The target is Cmr5, a CRISPR type III-B/RAMP module-associated protein from Pseudomonadota.

Target sequence: MRKRGANIRHKAKAAPGLIAQNLGPEYETRLRMAVEAFRGGWAQSAHFNDLADTLDLLQLGIALYPGQKADPSTSTAAEVALVAMQNIRERYESRGKIGTTGEELKALELLAEVSMDYWNRRSGALFAEAYRQLRAVRHVQRKAEQEAA

The site is mostly helical. It combines nonpolar side chains (L60, L64, V137, V140, A144) with acidic D53, D56 and E129, basic R89 and R132, and polar Q133 and Q141. The binder is a 94-residue minibinder that meets this surface mainly with its second, third and fourth helices.

Starting binder: MKKSFKEAIKKIIRKLRLLIEEKKSSRRKVFDIIHDGFQDLAEKDPDFTLEDLKELYEELEEELEKLYEESGGTSDLEAGISFLRIIINRLRRF

Modelled complex:
Amino acid sequence: MRKRGANIRHKAKAAPGLIAQNLGPEYETRLRMAVEAFRGGWAQSAHFNDLADTLDLLQLGIALYPGQKADPSTSTAAEVALVAMQNIRERYESRGKIGTTGEELKALELLAEVSMDYWNRRSGALFAEAYRQLRAVRHVQRKAEQEAA
Amino acid sequence: MKKSFKEAIKKIIRKLRLLIEEKKSSRRKVFDIIHDGFQDLAEKDPDFTLEDLKELYEELEEELEKLYEESGGTSDLEAGISFLRIIINRLRRF
């Protein structure tokens, strides 16, 4: 299932959210589009979810490999982005609009840049493991959403 | 919290304690034990809400911190606590 260049993995990964395999151009394009959507004021839930998944994958990668430490600025960028995304979500729930302050936009821009840099300097095996962990959480989460009556 | 959730947490902690005592611990194995425990619960008792799931991860994080103190603090358990905090923060966004 985790074979390099496996077409079967591509078919299995047609699900929503950001799918990054060896951080190809499609991953970078999708991440940059999400940032552009926030910068341009036209962001939707899918763009927020793409950045949220990016944040989760980055933090999972850091947790999986503490011996190959990320630059401290990478961990800081992730923490600042976490707070920004919590505020964006809270404001969306109370006001029905998706948007950022200037500082929040800077946090999302930095998250995108440090995430691309982080994964481009790590093995595809580390990314695949971080992604596997996120998929497992998504699976349980979806079951909870479907079983709620 | 449901009895089945408490039993799942106790089982996860017991497996982690055994893993450490047998000196077979790794970050991946810690993460896998956590996932497998919740996957088993979700298959056996599938009618829980996102709030139940959030509560379950929060309780496990507390229990894992206790195990961390009991064991003298291993880097694998520290990674497991970080893993749980990542999941909890994700669930708060939904």

All structures and binding effects described here are computed, not measured. Each mutant is built on the running best, initially the starting binder, and compared with it.

## Mutant 1: R93H

Introducing R93H into the binder sharply decreases its predicted affinity. R93, on helix 4, forms a salt bridge with target D56 and a backbone hydrogen bond to target R89. Histidine is shorter and mostly uncharged, so it probably cannot sustain the bridge. The mutant has no reliable bound structure in which to check this.

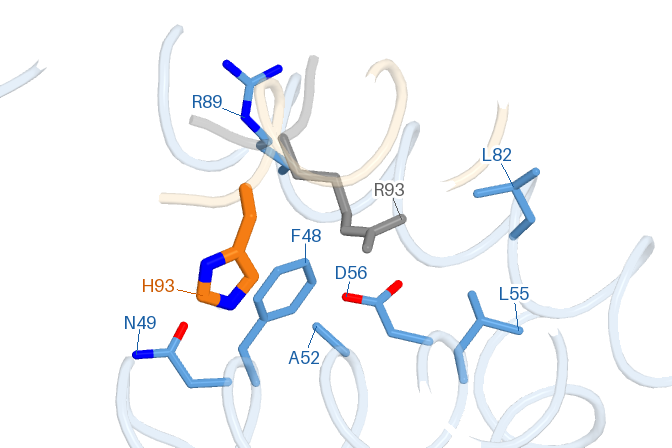
R93H near target D56 and R89, with the old side chain gray, the new one orange and target residues blue. Only one of the repeated predictions is pictured each time, with dashes for its possible hydrogen bonds; only those that persist from model to model count as bonds in the text.

## Mutant 2: F31Y+L50V

For the binder carrying F31Y+L50V, predicted association is strongly disfavored relative to the running best. F31, on helix 2, rests against target L64 and Q133, while L50, on helix 3, lies against target Q141, A144 and E145. Tyrosine adds a hydroxyl that may be hard to bury, and valine has less reach. The complex cannot be modelled confidently, and either replacement could be responsible.

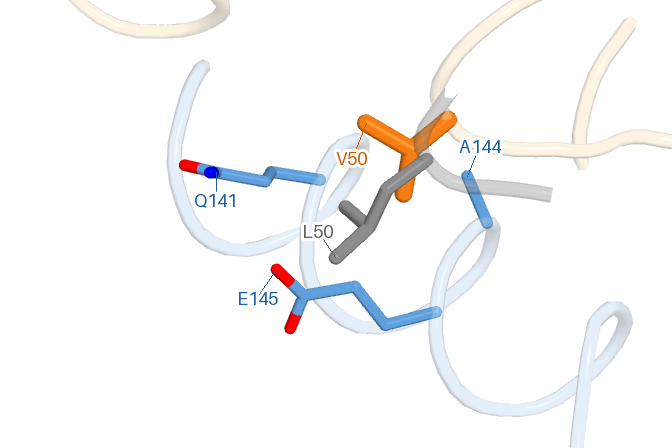
L50V beside target Q141, A144 and E145.

## Mutant 3: F48W+L91Y

F48W+L91Y on the binder sends predicted binding far below the running best. The binder's loop residue F48 covers target V140 and A144, and L91, on helix 4, touches target Q141. Both replacements add bulk, so crowding is plausible, but no dependable pose emerges and their effects cannot be separated.

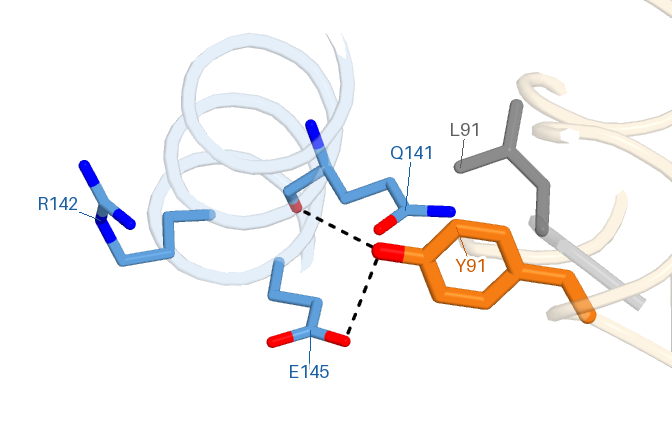
L91Y with target Q141, R142 and E145.

## Mutant 4: L53M

The L53M variant looks, by prediction, like a much better binder than the running best. On helix 3, L53 touches only target V140, whereas the longer, more flexible methionine also reaches target Q141. Elsewhere, binder D32 no longer sits close to the like charge of target E129. Either change might contribute, and L53M is carried forward.

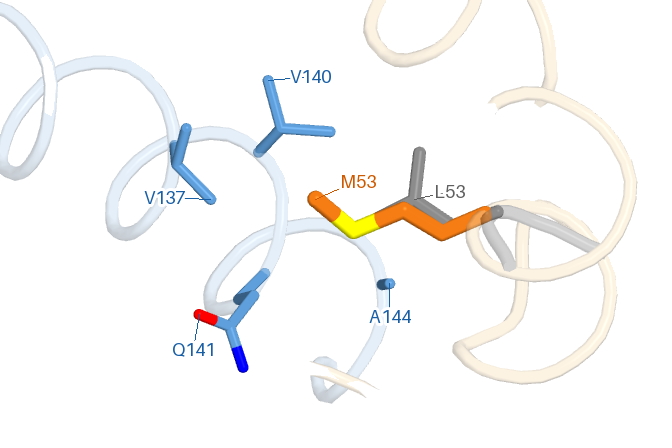
L53M among target V137, V140, Q141 and A144.

## Mutant 5: R27K+F94M

Introducing R27K+F94M increases the binder's predicted affinity. In the running best, R27 on helix 2 lies against target L64 and P66 and hydrogen-bonds to the backbone of target A63. Lysine keeps the L64 contact and bonds to the backbone of Y65 instead. At the binder's C-terminus, methionine preserves the packing of F94 on target Q141 but loses its backbone bond to target R89.

Binder I86 also gains contact with target D56, and binder R28 with target E129, while binder H35 and Q39 lose packing on target Q133 and H139, respectively. Neither replacement can be credited alone, and both join L53M in the running best.

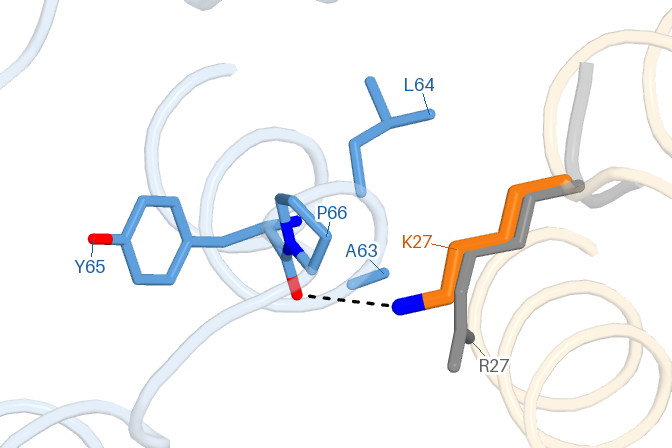
R27K beside target A63, L64, Y65 and P66.

## Mutant 6: R93A

With R93A, the binder's modelled association is heavily disfavored relative to the running best. Alanine retains the backbone hydrogen bond to target R89 but cannot form the salt bridge to target D56. Some packing is lost elsewhere, and new contacts from binder Q39 and E43 to target H139 do not compensate. The backbone bond alone appears insufficient, which points to the importance of the charged side chain.

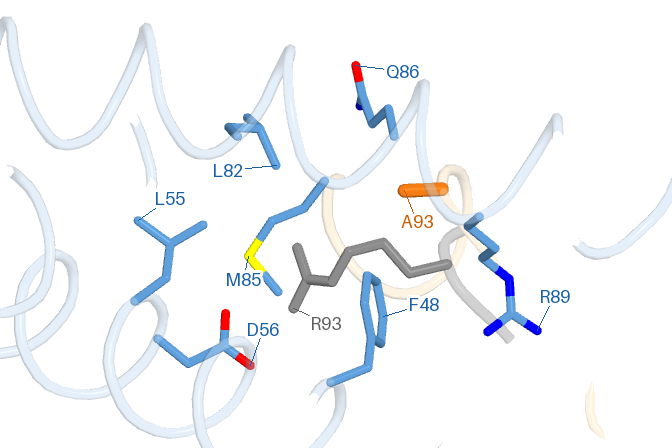
R93A with target residues including D56, M85 and R89.

## Mutant 7: M53L

M53L on the binder leaves predicted binding about level with the running best. The restored leucine keeps target V140 and gives up Q141, while binder Q39 regains target H139. The contacts do not explain why methionine's earlier large advantage disappears, though its value may depend on the other replacements now present. M53 stays.

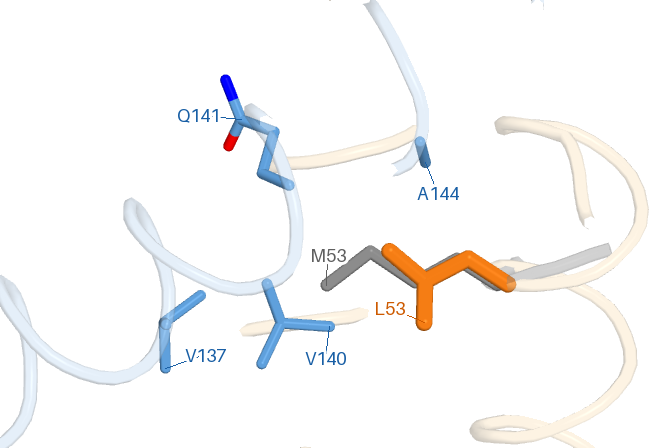
M53L among target V137, V140, Q141 and A144.

## Mutant 8: F31D

The F31D variant is predicted to be a far worse binder than the running best. The ring that lay against target L64 and Q133 gives way to a short carboxylate, and no trustworthy pose is found. Aspartate offers little nonpolar surface and is costly to strip of water, which probably makes it a poor neighbor for leucine.

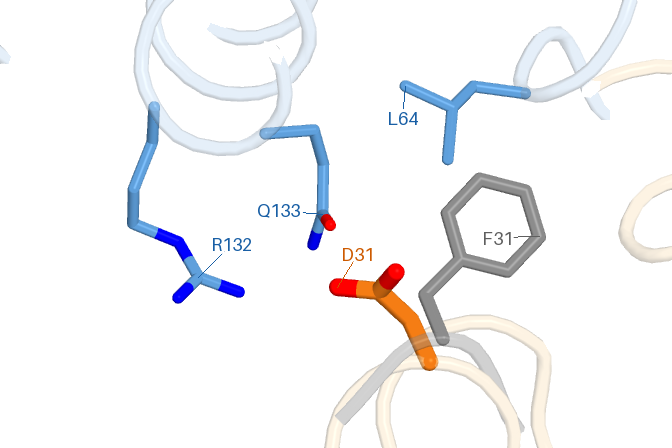
F31D, laid onto the earlier design's pose, with target L64, R132 and Q133.

## Mutant 9: L50F

Introducing L50F lowers the binder's computed affinity. Leucine fits against target Q141, A144 and E145, whereas phenylalanine only grazes Q141 and A144, although binder Q39 picks up target H139. The larger side chain thus makes less contact, suggesting that shape matters more here than nonpolar bulk.

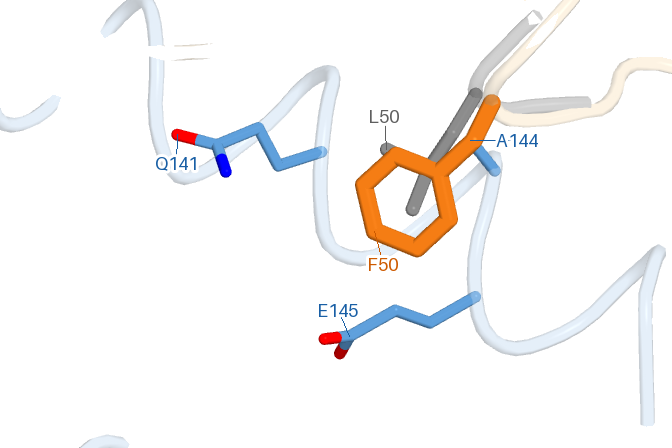
L50F beside target Q141, A144 and E145.

## Mutant 10: F31H

For the binder carrying F31H, association is predicted to be less favorable than for the running best. Histidine still meets target L64 and Q133. However, binder K27 loses its packing on L64, and binder R28 loses both its packing and its salt bridge with target E129. The penalty is milder than with aspartate, consistent with a site that accommodates a ring but prefers a nonpolar one.

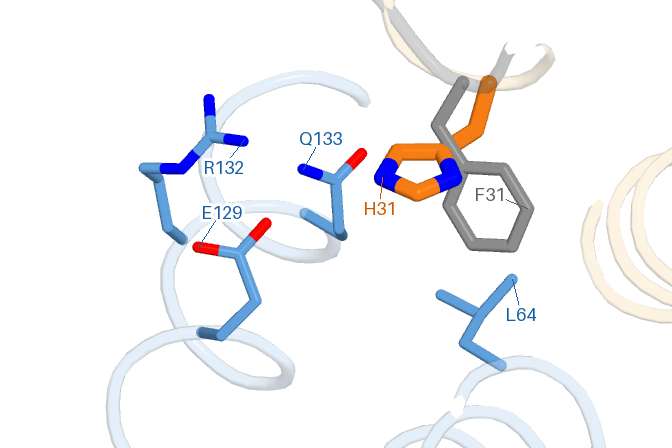
F31H with target L64, E129, R132 and Q133.

## Mutant 11: R93Y

R93Y on the binder brings predicted binding well below the running best. Tyrosine leans on target Q86 and keeps neither the salt bridge to target D56 nor the backbone bond to target R89. Histidine, alanine and tyrosine differ widely in size, yet all fare badly, so the likely common cause is the loss of arginine's long, positive side chain.

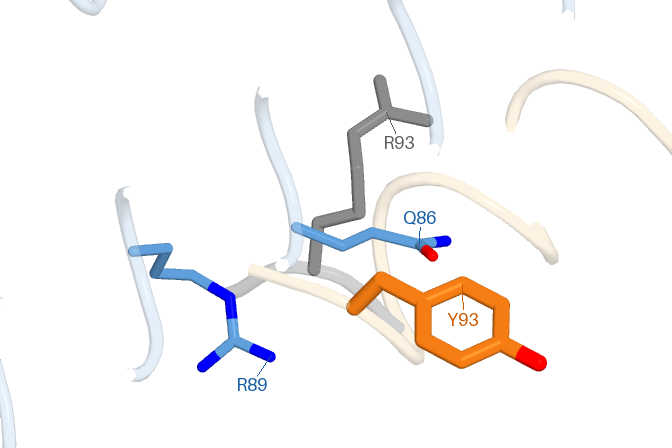
R93Y with target Q86 and R89, the old binder laid onto the new pose.

## Mutant 12: K27R+M53F

The K27R+M53F variant looks like a much worse binder than the running best in the prediction. Arginine recovers its earlier contacts with target L64, P66 and the A63 backbone, and phenylalanine touches target V140 and Q141 just as methionine does. These contacts do not account for the large drop. A rigid ring may fit poorly at binder position 53, but the arginine could share the blame.

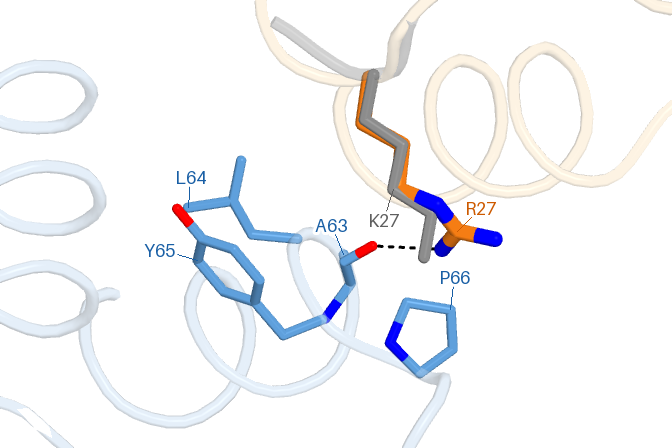
K27R beside target A63, L64, Y65 and P66.

## Mutant 13: R90E

Introducing R90E greatly decreases the binder's expected affinity. R90, on helix 4, forms salt bridges with target D53 and D56, packs against target L134 and Q141, and hydrogen-bonds to Q141. The mutant cannot be placed confidently on the target. Although target R138 is nearby and might suit a negative partner, the aspartates seem to dominate, and they would repel glutamate.

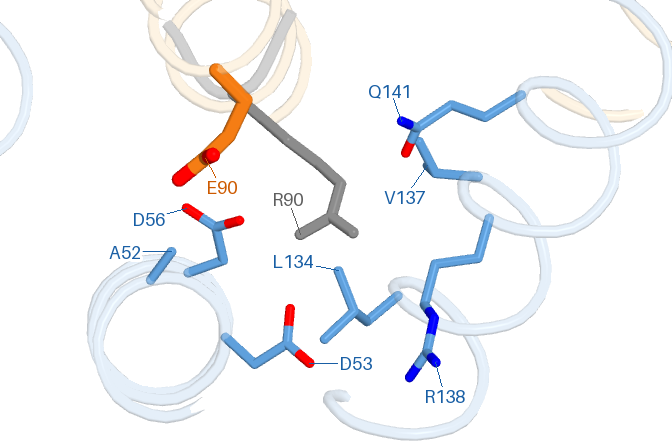
R90E, laid onto the earlier design's pose, with target residues including D53, D56, R138 and Q141.

## Mutant 14: K27F+N89F

With K27F+N89F, the binder's computed association is strongly disfavored relative to the running best. Phenylalanine cannot supply the side-chain hydrogen bond that K27 makes to the backbone of target Y65. On helix 4, a large ring replaces the small N89 that touches target L82. The bound structure is uncertain, so the loss cannot be assigned to either position.

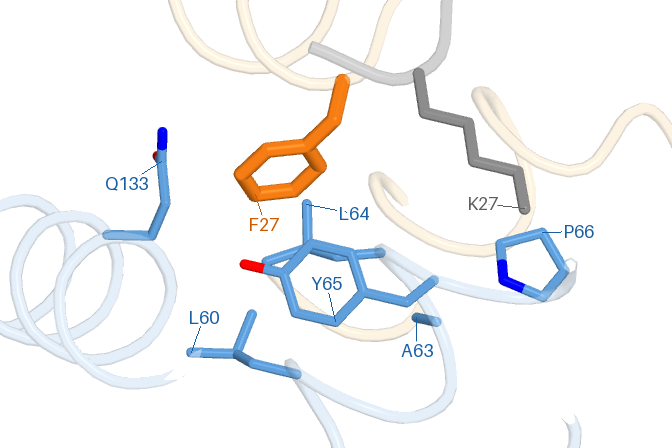
K27F with target residues including L64, Y65 and P66.

## Mutant 15: H35Q

H35Q on the binder raises predicted binding above the running best. H35, on helix 2, only rests against target A136. Glutamine keeps that contact and hydrogen-bonds to both the backbone and the side chain of target Q133, probably because its flexible amide can donate and accept at once. Binder D32 also bonds to Q133, though it again approaches target E129, and binder Q39 meets target H139. H35Q is carried forward.

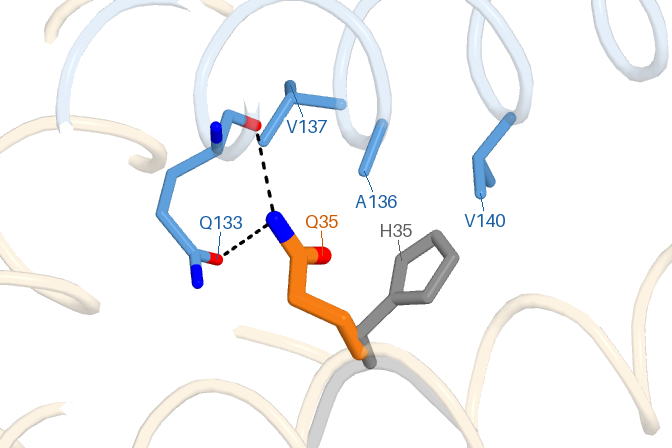
H35Q with target Q133, A136, V137 and V140.

## What the predictions favor

The best design carries R27K+H35Q+L53M+F94M. It is predicted to bind far better than the starting binder, and its interface is modelled with confidence.

Final binder: MKKSFKEAIKKIIRKLRLLIEEKKSSKRKVFDIIQDGFQDLAEKDPDFTLEDMKELYEELEEELEKLYEESGGTSDLEAGISFLRIIINRLRRM

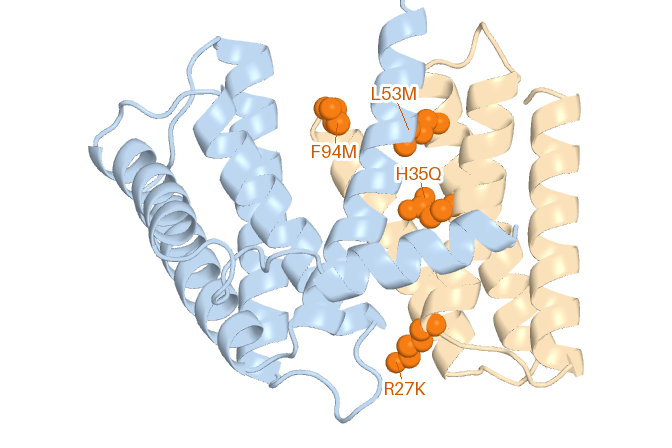
The final complex, with the target pale blue, the binder pale orange and side chains that differ from the start as orange spheres.

The predictions most clearly favor arginine at binder positions 90 and 93, facing the target's acidic D53 and D56. On binder helix 2, they favor a nonpolar ring at 31 against target L64 and a flexible amide at 35 to pair with target Q133. On helix 3, they favor leucine at 50 and methionine at 53, although leucine serves about equally at 53 once K27 and M94 are present.

Binder K27 and M94 are supported only as a pair. Binder F48, N89 and L91 are never varied alone, and F83, I86 and I87 supply nonpolar packing whose importance is untested.

The changes to avoid in the binder are charge reversal at 90, loss of charge at 93, polar side chains at 31 and phenylalanine at 50. Added aromatic bulk deserves caution generally, since every mutant that introduces phenylalanine, tyrosine or tryptophan is predicted to bind worse, though often alongside another replacement.